The target is a cytosolic fatty-acid binding proteins domain-containing protein from Bombyx mori.

Target sequence: MSFLGKKYTFDRGENFDEFLKLIGLPEDQIQKHFQFKPTTTLIKEGDKYKIITVHNDDTKETVFESGVPFDETIDGGLKLKTTYTVDGNTVTQVIEHPNGNTTFKREYSDTELKVTITAENWDGTAYQYYNA

Starting antibody Fv, numbered sequentially along each chain: VH: QVQLVQSGAEVKKPGASVKVSCKAFGYTFTIAPIHWVRQAPGQGLEWVGWIVGRNGNTRYAQKFQGRVTMTRDTSISTAYMELSRLRSDDTAVYYCARDPGNLLGYYFDYWGQGTMVTVSS VL: DIQMTQSPSSVSASVGDRVTIACQASQSIGFVLNWYQQRPGKAPQLLIYKATTLHSGVPSRFSGSGSGTDFTLTINSLQPEDFATYYCQQGADEPLTFGGGTKLEIK

Folding the sequences together gives this model.
Amino acid sequence: MSFLGKKYTFDRGENFDEFLKLIGLPEDQIQKHFQFKPTTTLIKEGDKYKIITVHNDDTKETVFESGVPFDETIDGGLKLKTTYTVDGNTVTQVIEHPNGNTTFKREYSDTELKVTITAENWDGTAYQYYNA
Amino acid sequence: QVQLVQSGAEVKKPGASVKVSCKAFGYTFTIAPIHWVRQAPGQGLEWVGWIVGRNGNTRYAQKFQGRVTMTRDTSISTAYMELSRLRSDDTAVYYCARDPGNLLGYYFDYWGQGTMVTVSS
Amino acid sequence: DIQMTQSPSSVSASVGDRVTIACQASQSIGFVLNWYQQRPGKAPQLLIYKATTLHSGVPSRFSGSGSGTDFTLTINSLQPEDFATYYCQQGADEPLTFGGGTKLEIK
């Protein structure tokens, strides 16, 4: 799988500011969020995967097994039941929240990572695009 | 203006049940969970659980599992908490509180005025 | 369960004084620490969420700081309406838990 181990750098988003409002980020924090471009890498280690994301000099590493739920700590310390599912070049993350599930669909190619963001309590859709 | 209005005080005997209501105003009831928090006289605050207005899903603190039932009626923007098999140590003010329902953590931005439940023989 | 320890349990102060209230979590909660004010006979009211963010309408004399396990609420230049009980609360993990409270009294 040619996308494994490859570093993807954030290029642009669509409607992502509206998603940040939905999840409760204050307007000044939304603007601050866009000051730094994150990078992300997906690694396969045996039967497990690791997502490494660097944003604003903070590094987050998430280790998961495909289809196995676990408690993921979100920025700010909130623990939510999360399931990542790997299907070919697509990794789908479902985050369970009392107010509805949020889904991040990551579609990897050799040159691009497209992230599609939806939520059960939201009629909109957000996108993030990363370049390899 | 967001406001949560609760039902009036209740006096109950041990073994009975009580049902407290919480009517929401000034926002779309279905977009945010309602939590219940109680305060025994002279004591601190204790979380009971939550209900989601949109779908009726609930979560209860383990201490209350099996004795508490939370429901809602979306047509009148009202959440309910029913506590059964009451004991004297259930005497408390019961508050409903709104959780904005975001991924940044649980916090209660608006509270009802409280409902005193007194359990005495 | 995450235990929240507040100190002091009570404090006497005068109008114009600066007061600090401490809150410690039994394990890291990141920034998911909230502060509430409860006046006698009233419901709690949100003061600060996410450790440092003032809720709408809260006077700037209130401030919050800290992360991880150690948090502080500061009230600068106390006013008569500030004499109340203050609670911290962690919102990071269920069951949600509160500190034991700090009663702020007029000296």

Every structure and binding effect here is a computer prediction, not a measurement.

Q: VH Gly105, in CDR-H3, only grazes target Leu78. What does p.Gly105Val do?

A: It is expected to hurt, so the starting design remains the current lead. The mutant cannot be placed reliably on the target, leaving no contacts to explain why.

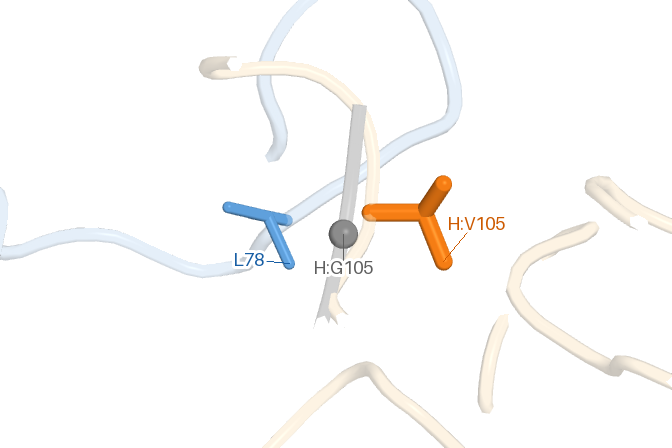
VH p.Gly105Val beside target Leu78, with the old side chain gray, the new one orange and the target blue. In every panel, a dashed line is a polar contact in that particular model; the text counts only contacts that most of the models share.

Q: VL Ala92, in CDR-L3, shares a backbone hydrogen bond with target Lys79. How does p.Ala92Phe fare?

A: This mutant is a better predicted binder and becomes the current lead. The hydrogen bond gives way to packing against target Leu78, and several VH contacts shift. An aromatic ring probably covers that hydrophobic side chain better than a methyl group can.

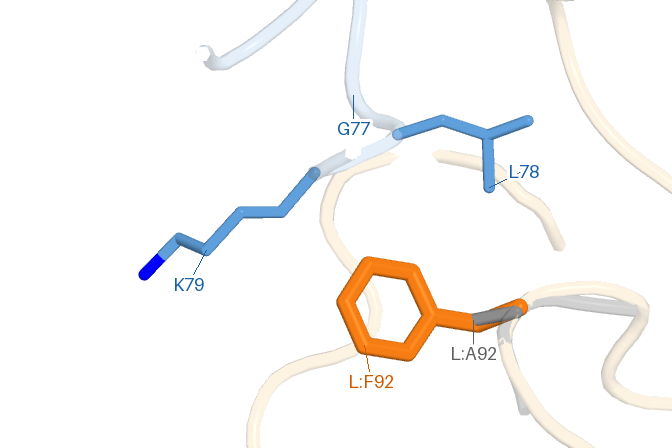
VL p.Ala92Phe with target Gly77, Leu78 and Lys79, the old binder overlaid on the new pose.

Q: VH Pro33, in CDR-H1, rests against Asn99 in a target loop. What follows from p.Pro33Met?

A: The result is a far better predicted binder, which is carried forward. Methionine still meets target Asn99, while the backbones of VH Ile31 and Pro100 gain hydrogen bonds to it and VH Val52 regains contact with target Pro98. Replacing rigid proline may let the binder settle around this loop.

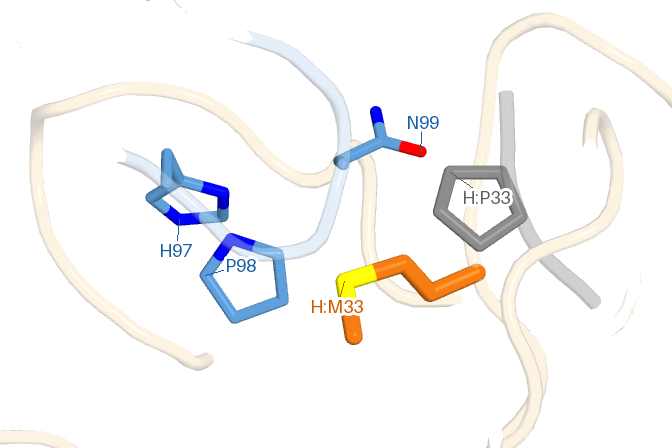
VH p.Pro33Met with target His97, Pro98 and Asn99.

Q: VH Ala32 brushes target Asn99, and the backbone of VH Gly101 hydrogen-bonds to it. What if p.Ala32Gly and p.Gly101Ser come together?

A: The pair is expected to hurt and is dropped. VH Gly32 still brushes target Asn99, but VH Ser101 loses the bond and only skims target Ile23, His97 and Asn99. This mutant alone cannot separate the two effects.

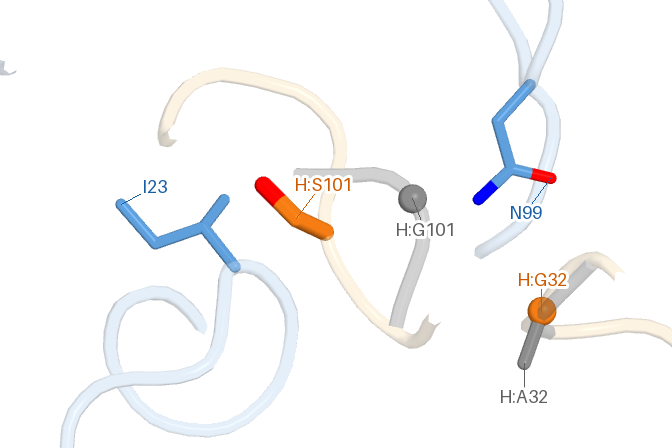
VH p.Ala32Gly and p.Gly101Ser with target Ile23 and Asn99, the old binder overlaid on the new pose.

Q: VH Asn102, in CDR-H3, lies against target Ile23 and makes a backbone hydrogen bond to target His97. How does p.Asn102Trp compare?

A: It gives a poorer predicted binder and is not kept. Tryptophan retains the bond and spreads over target Leu22, Ile23, His97, Asn99, Ala119 and Asn121. However, VH Pro100 and Gly101 lose their bonds to target Asn99, suggesting that the bulky ring displaces its own loop.

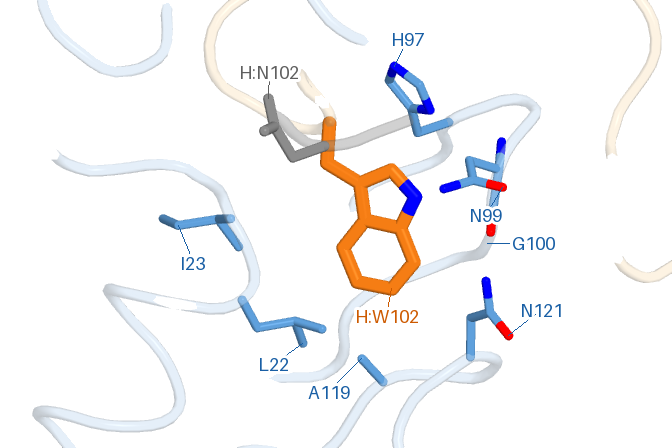
VH p.Asn102Trp with target Leu22, Ile23, His97, Asn99, Ala119 and Asn121.

Q: VH Gly101, in CDR-H3, bonds to target Asn99 through its backbone. What does p.Gly101Thr change?

A: Predicted binding is about the same, and the current lead stays. Threonine loses that bond and lightly touches target Ile23, His97 and Asn99. New contacts from VH Ile31 and Arg54 to target Asn121 may compensate.

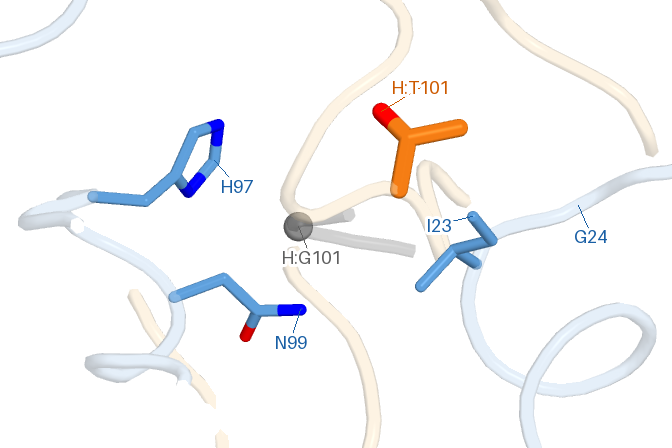
VH p.Gly101Thr with target Ile23, Gly24, His97 and Asn99.

Q: What about VH p.Gly101Ser alone, at the same glycine bonded to target Asn99?

A: It is expected to make little difference and is not adopted. Serine also loses the bond, while VH Ile31 gains one to target Asn121. The earlier pair's setback therefore probably comes from VH p.Ala32Gly, alone or in combination.

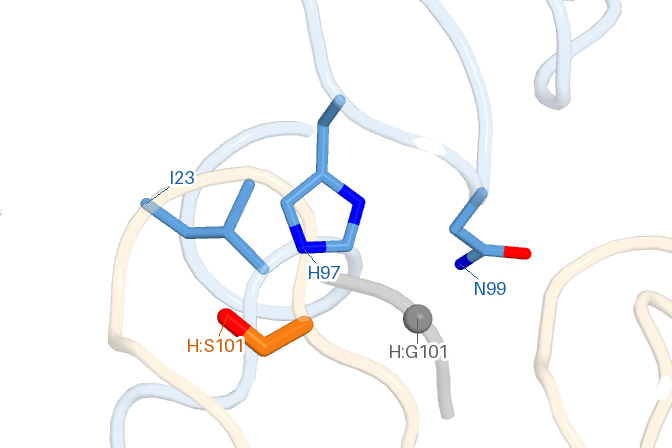
VH p.Gly101Ser with target Ile23, His97 and Asn99.

Q: VH Ile31, in CDR-H1, makes a backbone hydrogen bond to target Asn99. What is the effect of p.Ile31Val?

A: Predicted binding hardly moves, so isoleucine stays. Valine makes the same bond, which presumably does not need the extra carbon.

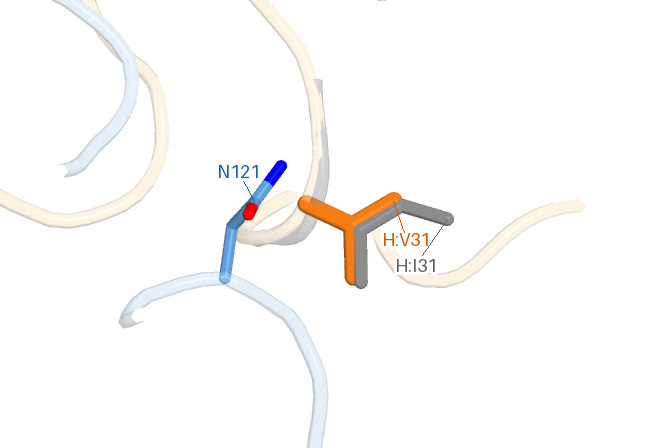
VH p.Ile31Val with target Asn121.

Q: VH Gly101 bonds to target Asn99, and VH Asn102 contacts target Ile23 and His97. How do p.Gly101Gln and p.Asn102Gln fare together?

A: The mutant is a far poorer predicted binder and is set aside. VH Gln101 hydrogen-bonds to the backbone of target Ile23 instead of to target Asn99. VH Gln102 adds bonds to target Thr102 and Asn121 but stops packing against target Ile23. The new bonds may not repay the cost of stripping water from two long polar side chains.

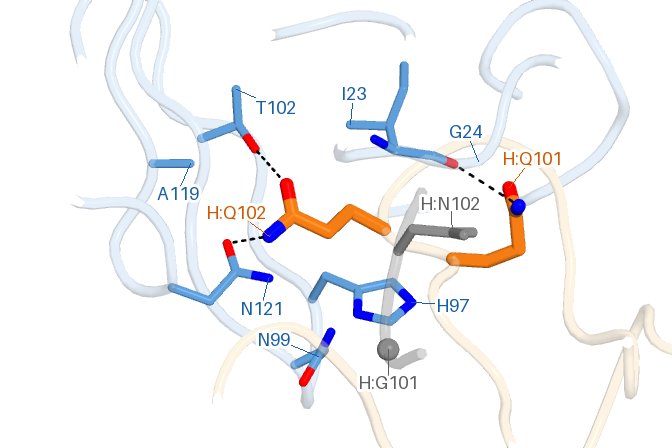
VH p.Gly101Gln and p.Asn102Gln with target Ile23, His97, Asn99, Thr102 and Asn121.

Q: VH Val52, in CDR-H2, sits against target Pro98. What happens with p.Val52Phe?

A: It is expected to hurt greatly, and valine is retained. No trustworthy bound arrangement emerges, so crowding by the larger ring is only a guess.

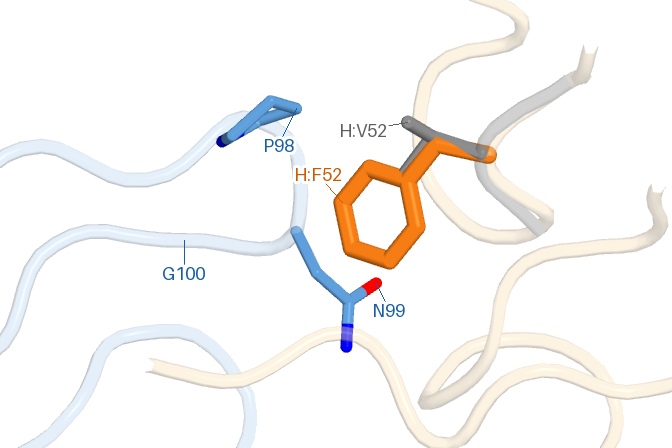
VH p.Val52Phe with target Pro98, Asn99 and Gly100, the mutant overlaid on the earlier design's pose.

Q: VH Met33 contacts target Asn99, and VH Trp50, in CDR-H2, contacts target Pro98. What do p.Met33Ser and p.Trp50Met do together?

A: They make a far poorer predicted binder, and neither is kept. VH Ser33 hydrogen-bonds to target Asn99 and VH Met50 still reaches target Pro98, but VH Ile31, Val52 and Pro100 lose contacts with these residues. The smaller side chains probably cradle the loop less well, though their separate effects are unknown.

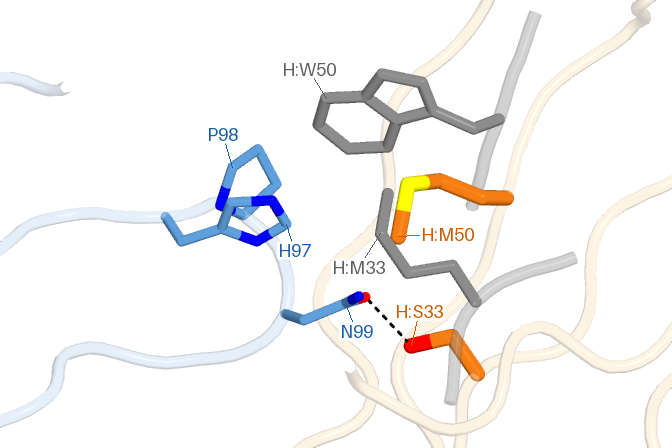
VH p.Met33Ser and p.Trp50Met with target His97, Pro98 and Asn99.

Q: VL Val32, in CDR-L1, lies against target Gly77. How does p.Val32Phe turn out?

A: The substitution is expected to hurt and is discarded. Phenylalanine reaches target Gly76, Gly77 and Leu78, and this wider contact does not explain the result.

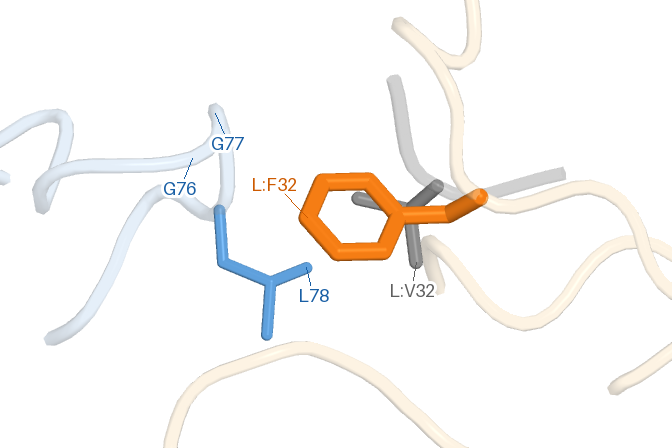
VL p.Val32Phe with target Gly76, Gly77 and Leu78.

Q: VH Asn102 touches target Ile23 and bonds to target His97. What does p.Asn102Tyr bring?

A: This is a poorer predicted binder, so the current lead stands. Tyrosine packs broadly and adds hydrogen bonds to target Thr102 and the backbone of target Gly100. As with tryptophan, VH Pro100 and Gly101 lose their bonds to target Asn99, again suggesting that a large ring strains the loop.

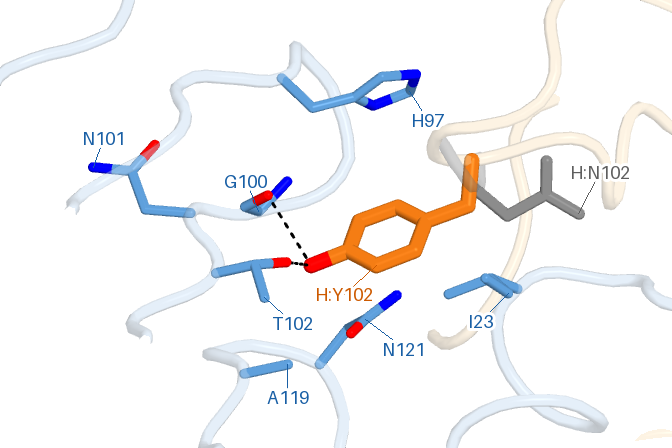
VH p.Asn102Tyr with target Ile23, His97, Gly100, Thr102, Ala119 and Asn121.

Q: How does p.Gly101Ile fare at VH Gly101, whose backbone bonds to target Asn99?

A: It is expected to hurt severely, and glycine stays. Isoleucine loses the bond and only grazes target Ile23, His97 and Asn99. Serine and threonine do likewise, so contacts do not explain the gap. A larger, nonpolar side chain may be harder to accommodate here.

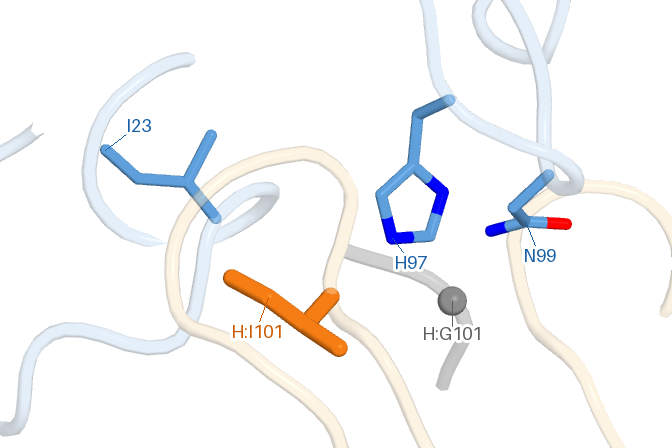
VH p.Gly101Ile with target Ile23, His97 and Asn99.

Q: VH Gly105 skims target Leu78, and VL Phe31, in CDR-L1, rests on target Gly76. What comes of VH p.Gly105Leu with VL p.Phe31Leu?

A: Predicted binding is about level, and the pair is not adopted. Each leucine touches the same target partner only faintly, while VH Leu103 gains target Leu80 and Ile95, so gains and losses may cancel. Size alone now seems unlikely to explain the result of VH p.Gly105Val.

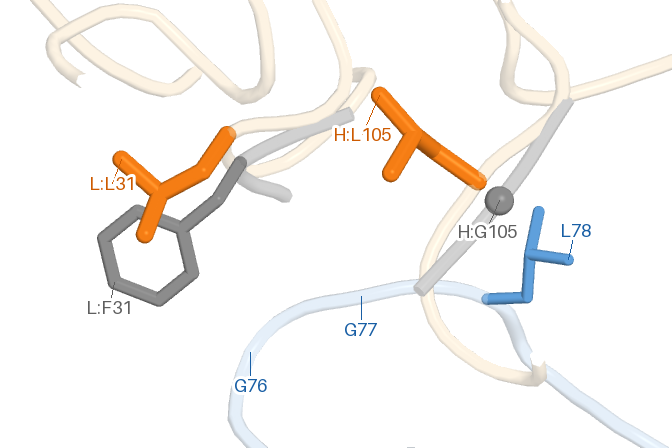
VH p.Gly105Leu and VL p.Phe31Leu with target Gly76, Gly77 and Leu78.

Q: VH Ile31 bonds to target Asn99, and VH Asn102 contacts target Ile23 and His97. What happens with p.Ile31Lys plus p.Asn102Ile?

A: The mutant is a better predicted binder and becomes the current lead. VH Lys31 keeps the backbone bond, lies along target Asn121 and forms a salt bridge with target Asp123. VH Ile102 gives up the bond to target His97 and nestles against target Leu22, Ile23 and Asn99. Charge pairing and hydrophobic fit could both contribute, but neither substitution is tested alone.

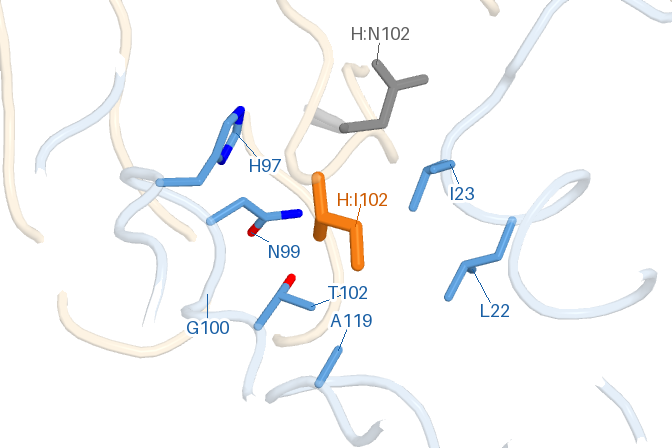
VH p.Asn102Ile with target Leu22, Ile23, His97 and Asn99.

Q: VH Arg54, in CDR-H2, forms a salt bridge with target Glu120. What does p.Arg54Asn do?

A: Predicted binding is essentially unchanged, and arginine stays. Asparagine finds no lasting target contact, suggesting that this salt bridge contributes little.

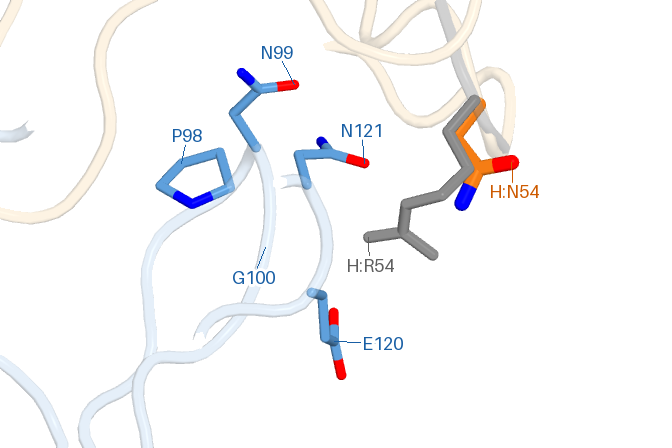
VH p.Arg54Asn with target Pro98, Asn99, Gly100, Glu120 and Asn121.

The best design overall, a far better predicted binder than the start, combines VL p.Ala92Phe with VH p.Pro33Met, p.Ile31Lys and p.Asn102Ile: VH: QVQLVQSGAEVKKPGASVKVSCKAFGYTFTKAMIHWVRQAPGQGLEWVGWIVGRNGNTRYAQKFQGRVTMTRDTSISTAYMELSRLRSDDTAVYYCARDPGILLGYYFDYWGQGTMVTVSS VL: DIQMTQSPSSVSASVGDRVTIACQASQSIGFVLNWYQQRPGKAPQLLIYKATTLHSGVPSRFSGSGSGTDFTLTINSLQPEDFATYYCQQGFDEPLTFGGGTKLEIK

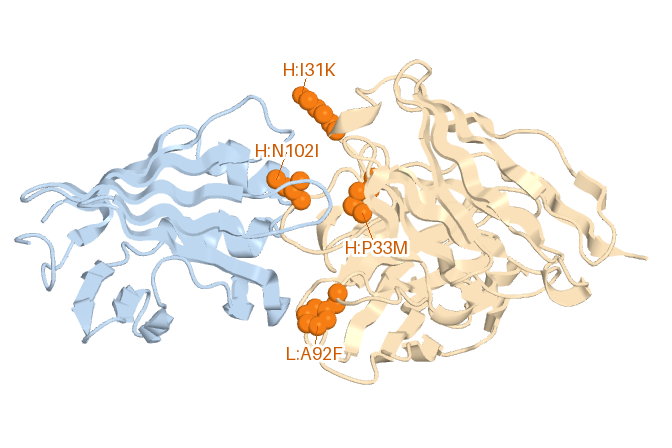
The whole final complex, with the target pale blue, the binder pale orange and side chains that differ from the start as orange spheres.

In this confidently modelled interface, the predictions favor a close fit around target Pro98 and Asn99. Methionine at VH 33 gives the clearest gain, with VH Trp50 and Val52 packing alongside and the backbones of VH Lys31 and Gly101 supplying hydrogen bonds.

They also favor hydrophobic cover. VL Phe92 lies over target Gly77 and Leu78, with VL Phe31 and Val32 nearby, and aliphatic VH Ile102, Leu103 and Leu104 gather around Ile23 on a target helix. Lysine at VH 31, facing target Asp123, and isoleucine at VH 102 are favored as a pair, whereas the charge at VH 54 appears optional.

The predictions disfavor large rings at VH 52, VH 102 and VL 32, isoleucine at VH 101 and valine at VH 105. They also count against paired glutamines at VH 101 and 102, shrinking VH 33 and 50 together, and probably glycine at VH 32. On this target, they favor a small residue at VH 101 and side chains that fit over those that simply touch more.